# Residue replacements in a minibinder against the recombinase XerD

## The target and its site

The target is the tyrosine recombinase XerD from Hyphomicrobiales, in a sequence that may represent a single domain of the protein. Enzymes of this family cut and rejoin DNA strands, and XerD is best known for helping to separate linked bacterial chromosomes.

Target sequence: MLAGIDRKTPAGSRDHAKFSLMFNTGARVQEVIDLRVRDVRLEPPHQVRFTGKGDKIRLCPIWPRTAQLLKELIQKQTNAKIR

The binder is a 94-residue minibinder, built largely of helices.

Starting binder sequence: SPARLENSPGGRMLRAYERNVPGSFSPSLVRSMLSLVRAAIRKELGEGVSFSGLRRELEALARRVEGLSPDKRFLFEIFKEDFENFLEYIEANQ

Predicted structure:
Amino acid sequence: MLAGIDRKTPAGSRDHAKFSLMFNTGARVQEVIDLRVRDVRLEPPHQVRFTGKGDKIRLCPIWPRTAQLLKELIQKQTNAKIR
Amino acid sequence: SPARLENSPGGRMLRAYERNVPGSFSPSLVRSMLSLVRAAIRKELGEGVSFSGLRRELEALARRVEGLSPDKRFLFEIFKEDFENFLEYIEANQ
């Protein structure tokens, strides 16, 4: 039941941040789930580094609000990936 | 230049939604959402589209999703947040 997406829970908070990032950057879901904390620049200029097909790297600017969502998500997690 | 359009905040947003929104909403709603993003891009480029008009159209889209499943309403709220961020960016840079 998808009515359980609650932005206040850990899972809902991750989904909110993931979709916000995907809409802000155009990234595919696989690129987002492979994203690591070190790929995110939380200080201005806010941006995210994605590694694409053939190990091609791109830097995508993100909104300050998207960066804030990622910052909050990282502070709640202990793993190296943002998942 | 093509690179200018591709790298602008509006260009990135348009491509993101063209990639991620089809299949989540009806084709008609998707076309309306993309049309709204294109209208905001015209405003970013200095065209004569009013911010109040853009916000009114966003509200009209919000009414169209009221009857949809919770997941679709959630996805639309993210679109709305992202679009409002884009409008704030444009306002700050004009």

The site on the target combines greasy and charged surface. F19 and F23 lie on a helix that also carries H16 and S20, while W63 offers a broad aromatic face beside P61. Around them stand the positive residues R7, R28 and R65 and the negative D15, and at G26 the loop exposes backbone that can form hydrogen bonds.

Two binder helices meet this surface in the starting design. On helix 2, P9 lies against W63, R12 against P61, and Y17 and N20 against F23, while R19 reaches the G26 backbone. On helix 5, F74, L75 and I78 cover the target's I5, H16, F19, S20 and F23; E81 pairs with R7; D82 hydrogen-bonds to W63; and N85, F86 and Y89 gather around W63.

The structures and the outcomes alike are a prediction model's reading of the interface, and nothing here has been measured in a laboratory.

## Trial 1: F86→M

The replacement F86→M, made on the starting design, is predicted to hurt binding, and the starting design is kept. F86 is on helix 5 of the binder, where its ring rests against the target's W63. The model does not place M86 with any certainty, so no new contact can be read. A likely reason is the loss of an aromatic ring facing an aromatic partner, since methionine is greasy but has no ring.

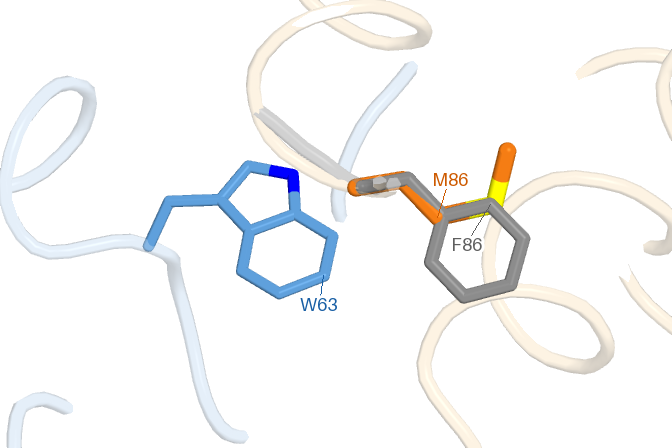
Close-up of F86→M, with the variant laid onto the earlier design's pose: old side chain gray, new one orange, and the target's W63 blue. Throughout, dashed lines are the polar contacts of just the one model drawn; the discussion ignores those that don't recur across predictions.

## Trial 2: D82→N

With D82→N, the binder's predicted hold on the target becomes tighter, and the variant becomes the best design so far. D82, also on helix 5, hydrogen-bonds to the target's W63. N82 keeps that bond and adds contact with F23. Elsewhere the salt bridge between the binder's E81 and the target's R7 disappears from the model, evidently without cancelling the gain. The neutral amide probably sits more comfortably than a charged carboxylate beside the ring of F23.

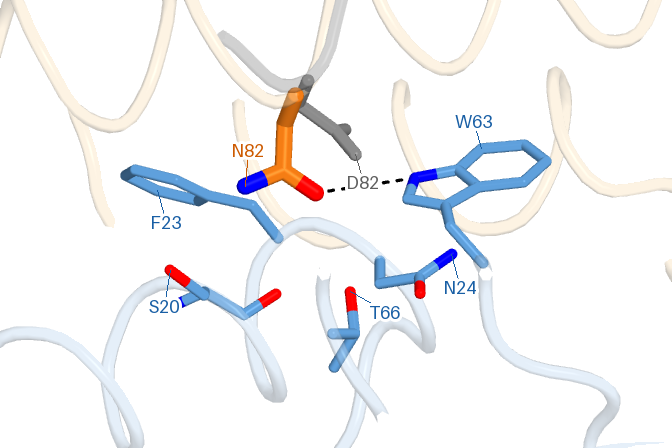
Close-up of D82→N, with the target's S20, F23, N24, W63 and T66 drawn.

## Trial 3: R19→N

The predicted affinity of the R19→N variant, set against the best design so far, comes out behind, and the replacement is dropped. R19, near the end of helix 2, hydrogen-bonds to the backbone of the target's G26 and lies along R28, despite the like charges there. N19 keeps only a faint contact with G26. The binder's N20 and V21 gain contacts with M22 and F23, but N82 loses its hydrogen bond to W63. The shorter side chain is probably the main difficulty: it escapes the repulsion from R28 but gives up most of the reach of arginine.

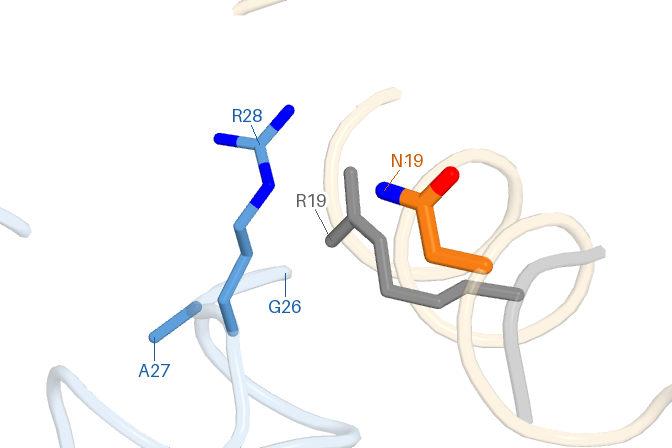
Close-up of R19→N, with the target's G26, A27 and R28 drawn.

## Trial 4: N82→S

The N82→S variant is predicted to bind the target more loosely than the best design so far, which therefore stands. The position is the one changed from aspartate in trial 2. S82 still touches the target's F23, but the hydrogen bond from N82 to W63 is gone. Serine is polar too, yet it is smaller than asparagine, and it may simply be too short to serve both neighbors.

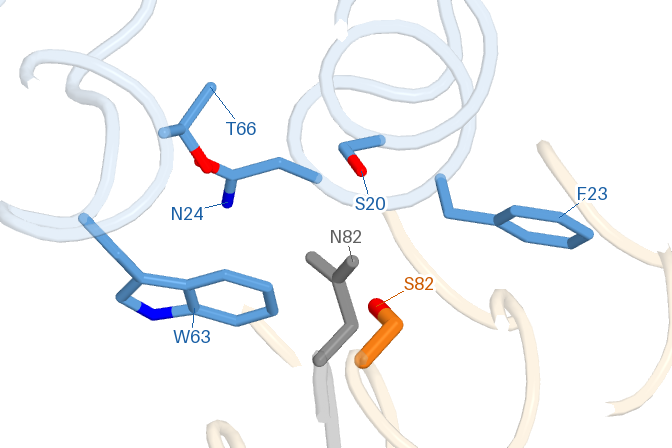
Close-up of N82→S, with the target's S20, F23, N24, W63 and T66 drawn.

## Trial 5: F74→D

Next to the best design so far, the F74→D variant is predicted to bind the target far worse, and it is not carried forward. F74 stands near the start of helix 5, with its ring against the target's R7, D15 and H16. The model gives no reliable placement for D74. The replacement exchanges a large greasy ring for a small negative charge in a region that already contains the negative D15, and both the lost surface and the repulsion could contribute.

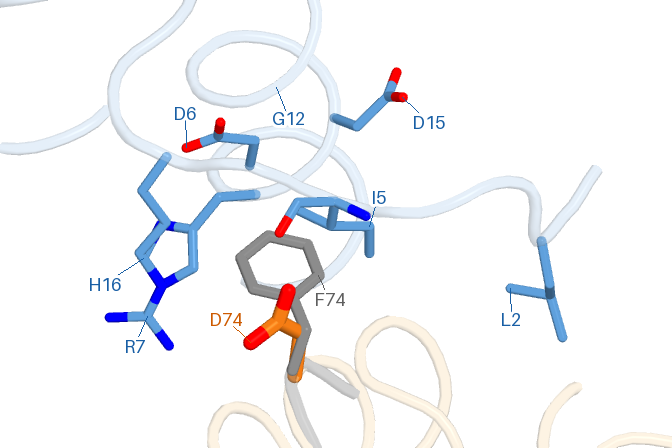
Close-up of F74→D, with the target's L2, I5, D6, R7, G12, D15 and H16 drawn.

## Trial 6: P9→D

With P9→D, the predicted affinity of the binder for the target falls, and proline is retained. P9, at the outer end of helix 2, rests on the target's W63, whereas D9 scarcely meets it. Other contacts shift both ways: the salt bridge from E81 to R7 returns and N82 touches S20, but I78 leaves S20 and N82 loses its hydrogen bond to W63. A plausible reason is that the aspartate puts a charge where a greasy side chain met the tryptophan, with no positive partner seen for it.

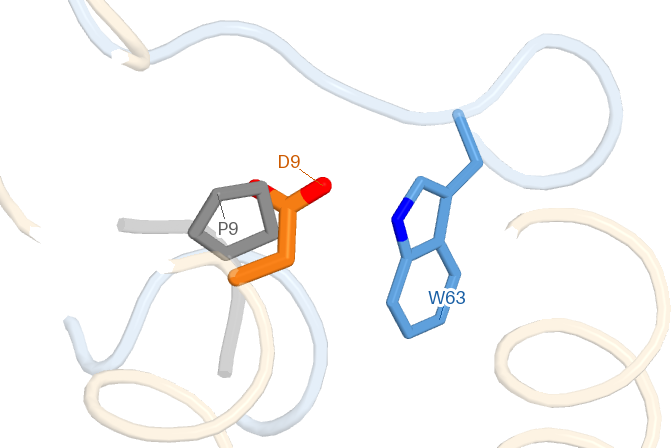
Close-up of P9→D, with the target's W63 drawn.

## Trial 7: P70→A

The replacement P70→A seems, by prediction, not to matter for binding, and the best design so far is unchanged. P70 begins helix 5 and touches the target's I5; A70 does the same. The salt bridge between the binder's E81 and the target's R7 reappears, but without a visible benefit. Both side chains are small and nonpolar, which probably explains why I5 accepts either.

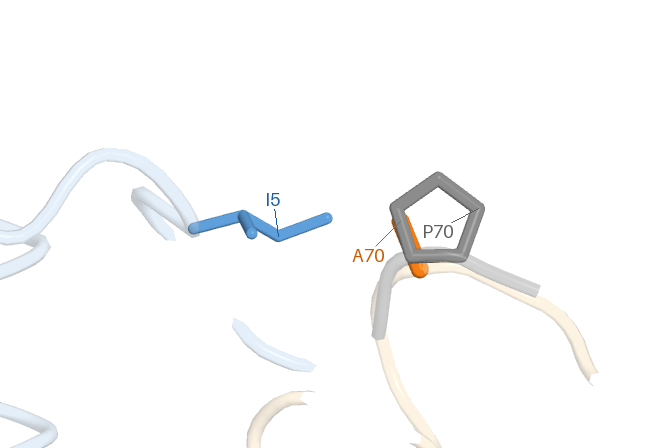
Close-up of P70→A, with the target's I5 drawn.

## Trial 8: F86→Y

With F86→Y, the predicted hold on the target is neither tighter nor looser, so phenylalanine stays. This is the helix 5 position where methionine was tried in trial 1. Y86 lies against the target's W63 as F86 does. The comparison suggests that the aromatic ring is what counts here, while the added hydroxyl brings no new contact and does no evident harm.

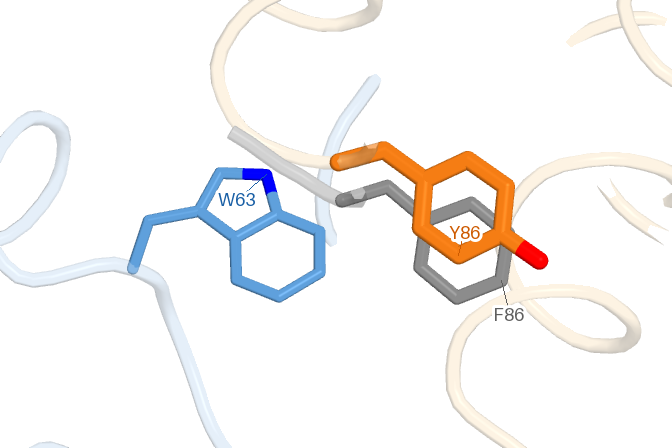
Close-up of F86→Y, with the target's W63 drawn.

## Trial 9: A16→G

The predicted affinity of the A16→G variant comes out ahead of the best design so far, and the variant takes its place. A16 lies in the middle of helix 2, against the target's F23. G16 itself makes only slight contact with M22, F23 and G26, so the gain appears to come from its surroundings. The backbone of the binder's R12 now hydrogen-bonds to the backbone of G26, M13 meets W63 and V21 meets F23. In exchange, P9 and Y89 lose their contacts with W63, and N82 its hydrogen bond there. Removing even a methyl group may give the helix room to settle differently, though the contacts do not prove it.

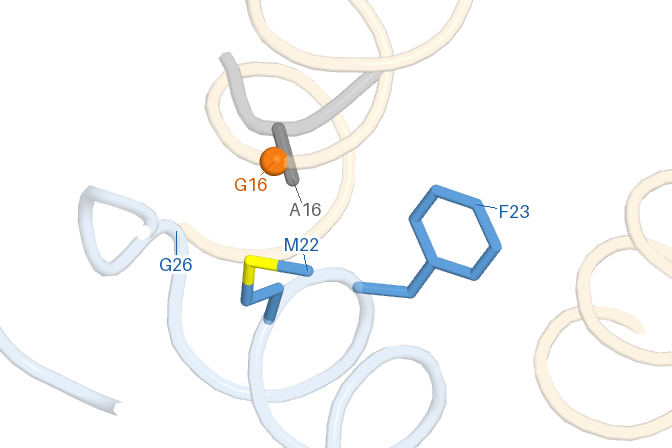
Close-up of A16→G, with the target's M22, F23 and G26 drawn.

## Trial 10: Y17→F

The Y17→F variant is predicted to bind the target more tightly, and it becomes the best design so far. Y17, next to G16 on helix 2, lies against the target's F23; F17 touches that residue only lightly. Around it, R12 reaches C60, M13 reaches F23, and R15 hydrogen-bonds to the backbone of G26, while the backbone bond from R12 to G26 is lost. The tyrosine hydroxyl has no hydrogen bond to the target in the model, so removing it may spare the binder the cost of burying an unpaired polar group.

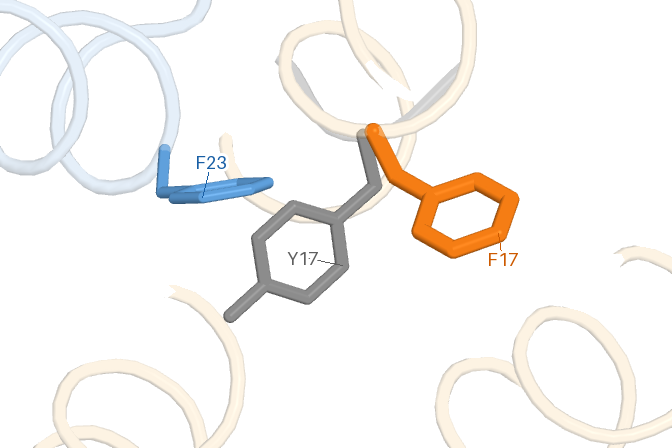
Close-up of Y17→F, with the target's F23 drawn.

## Trial 11: Y89→F

Next to the best design so far, the Y89→F variant is predicted to bind the target equally well, and tyrosine is kept. Y89 is near the far end of helix 5 and by now only grazes the target's W63. F89 does no more. M13 loses its contact with F23, and R15 its hydrogen bond to the G26 backbone, but the prediction does not register these losses. With so little contact at this position, the hydroxyl probably has little to contribute.

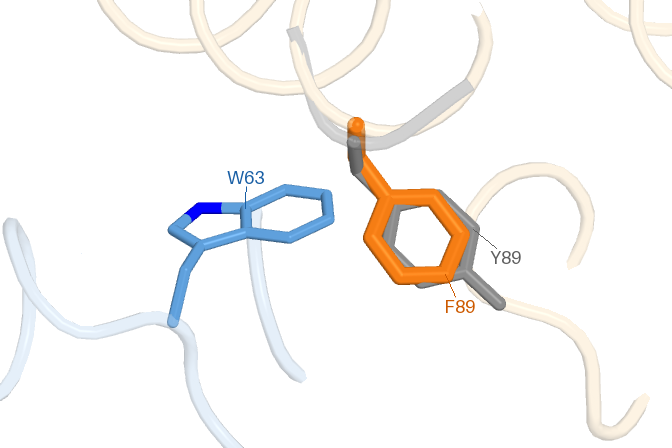
Close-up of Y89→F, with the target's W63 drawn.

## Trial 12: Y89→D

With Y89→D, the predicted affinity of the binder for the target rises, and the variant becomes the best design so far. At the position just tested with phenylalanine, D89 rests more firmly against the target's W63 than the tyrosine did. Nearby on the binder, N85 gains a hydrogen bond to the target's R65, and E88 a salt bridge with it. A negative charge plausibly suits the neighborhood of this arginine, although D89 is not itself seen to pair with it.

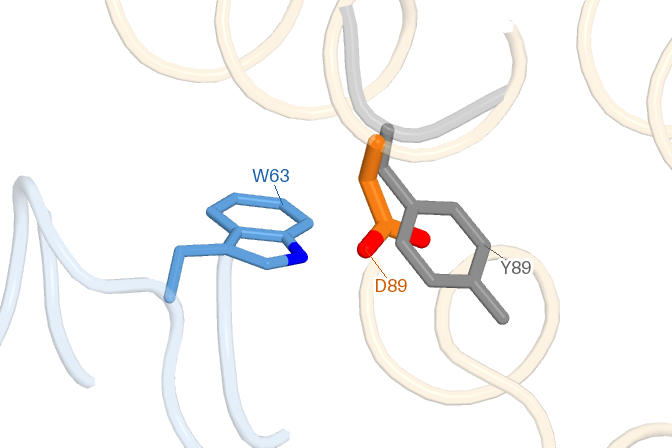
Close-up of Y89→D, with the target's W63 drawn.

## Trial 13: V65→A

The replacement V65→A seems, by prediction, not to matter for binding, and valine stays. The binder's V65 is on helix 4 and has no steady contact with the target, nor does A65. Farther off, D71 meets the target's I5, while F74 loses H16 and N85 its hydrogen bond to R65. A modest trim away from the interface would be expected to have little effect.

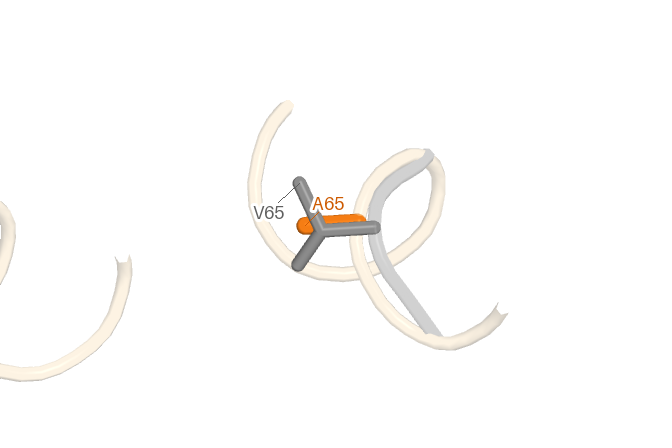
Close-up of V65→A, where no target residue is close enough to be drawn.

## Trial 14: A39→S

With A39→S, the predicted hold on the target is neither tighter nor looser, and the best design so far remains. Position 39 is on helix 3 of the binder, and neither side chain meets the target steadily. The one recorded difference is that F74 no longer touches H16. Serine adds only a small polar group, apparently too far from the target to matter.

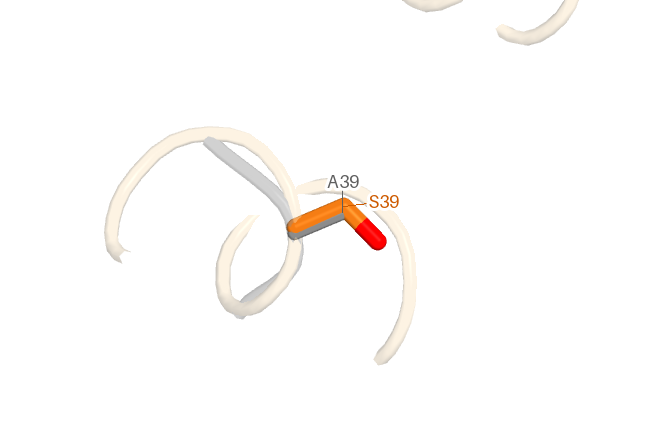
Close-up of A39→S, where no target residue is close enough to be drawn.

## Trial 15: P22→A

The predicted affinity of the P22→A variant, set against the best design so far, comes out even, and proline stays. P22 is in the loop after helix 2, without steady contact with the target before or after the change. Contacts nearby are nonetheless rearranged. M13 gains a backbone hydrogen bond with F23 and contact with W63, and N20 a hydrogen bond to the backbone of A27; R15 loses G26, F74 loses H16, and N85 its bond to R65. These gains and losses may roughly balance.

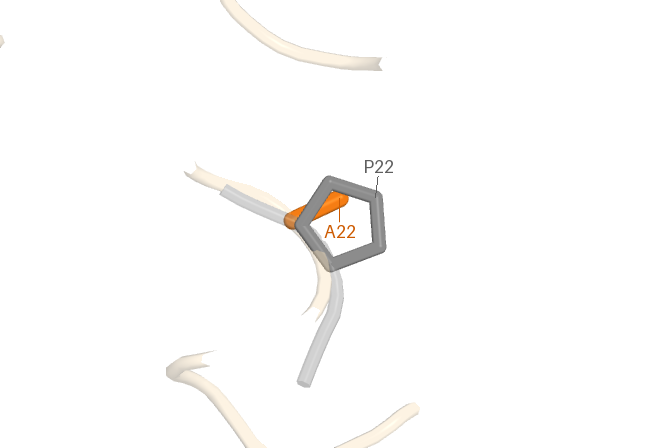
Close-up of P22→A, where no target residue is close enough to be drawn.

## Trial 16: R19→Y

The R19→Y variant is predicted to bind the target just as the best design so far does, and arginine is retained. This is the helix 2 position where asparagine was tried in trial 3. Y19 gives up the hydrogen bond to the G26 backbone, but it covers G26, A27 and R28 and removes the like charge beside R28. Its size probably makes up for the lost bond, as the smaller asparagine could not.

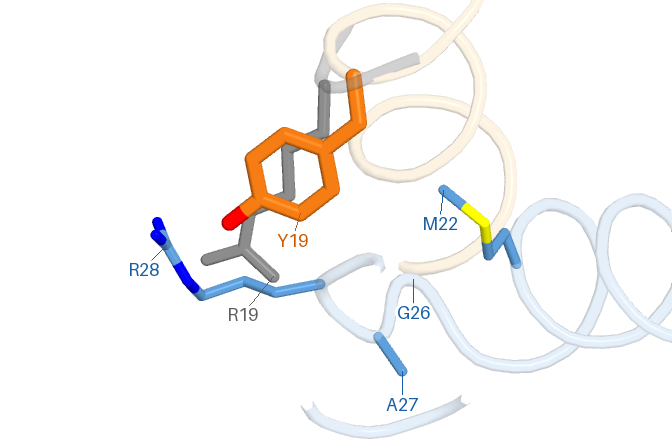
Close-up of R19→Y, with the target's M22, G26, A27 and R28 drawn.

## The final design

The best design overall is the one reached in trial 12. It carries D82→N, A16→G, Y17→F and Y89→D, and its predicted binding is far better than that of the starting design.

Final binder sequence: SPARLENSPGGRMLRGFERNVPGSFSPSLVRSMLSLVRAAIRKELGEGVSFSGLRRELEALARRVEGLSPDKRFLFEIFKENFENFLEDIEANQ

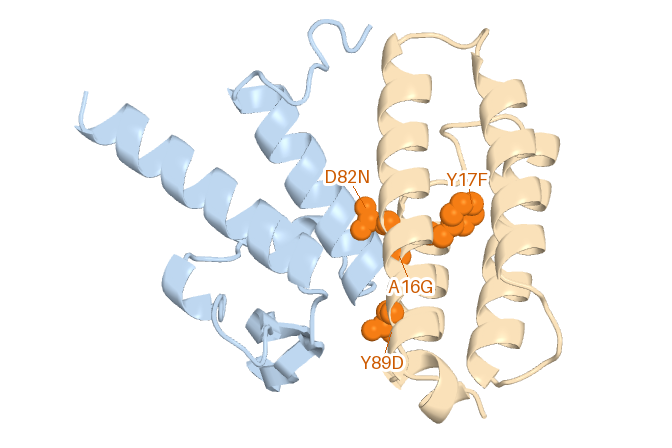
The whole final complex, with the target in pale blue, the binder in pale orange, and the side chains that differ from the start shown as orange spheres.

## What this target wants from a binder

The predictions favor a binder that covers the target's aromatic residues with two helices and places its polar groups where partners exist. On helix 5, position 74 calls for a large greasy ring beside I5, D15 and H16; aspartate there brings the heaviest predicted loss. Position 86 wants an aromatic side chain against W63, and phenylalanine and tyrosine serve equally, whereas methionine does not. Position 82 favors asparagine over both aspartate and serine, and in the final model it touches F23 and hydrogen-bonds to S20.

On helix 2, position 19 needs length or bulk near G26 and R28. Arginine and tyrosine are predicted to do equally well, and asparagine falls short. Glycine at 16 and phenylalanine at 17 are favored over the original residues, though both improvements come with contacts rearranged elsewhere, so their causes are less certain. Proline at 9 is preferred to aspartate, even though its own contact with W63 lapses in later designs.

Negative charge has to be judged by its place. It is unfavorable at 74 and 9 but favorable at 89, close to R65, where E88 also finds a partner. Positions 22, 39, 65 and 70 tolerate the small changes tried. L75, I78, E81 and N85 also hold the final interface in the model, but none was varied, so their importance is inferred from contacts alone.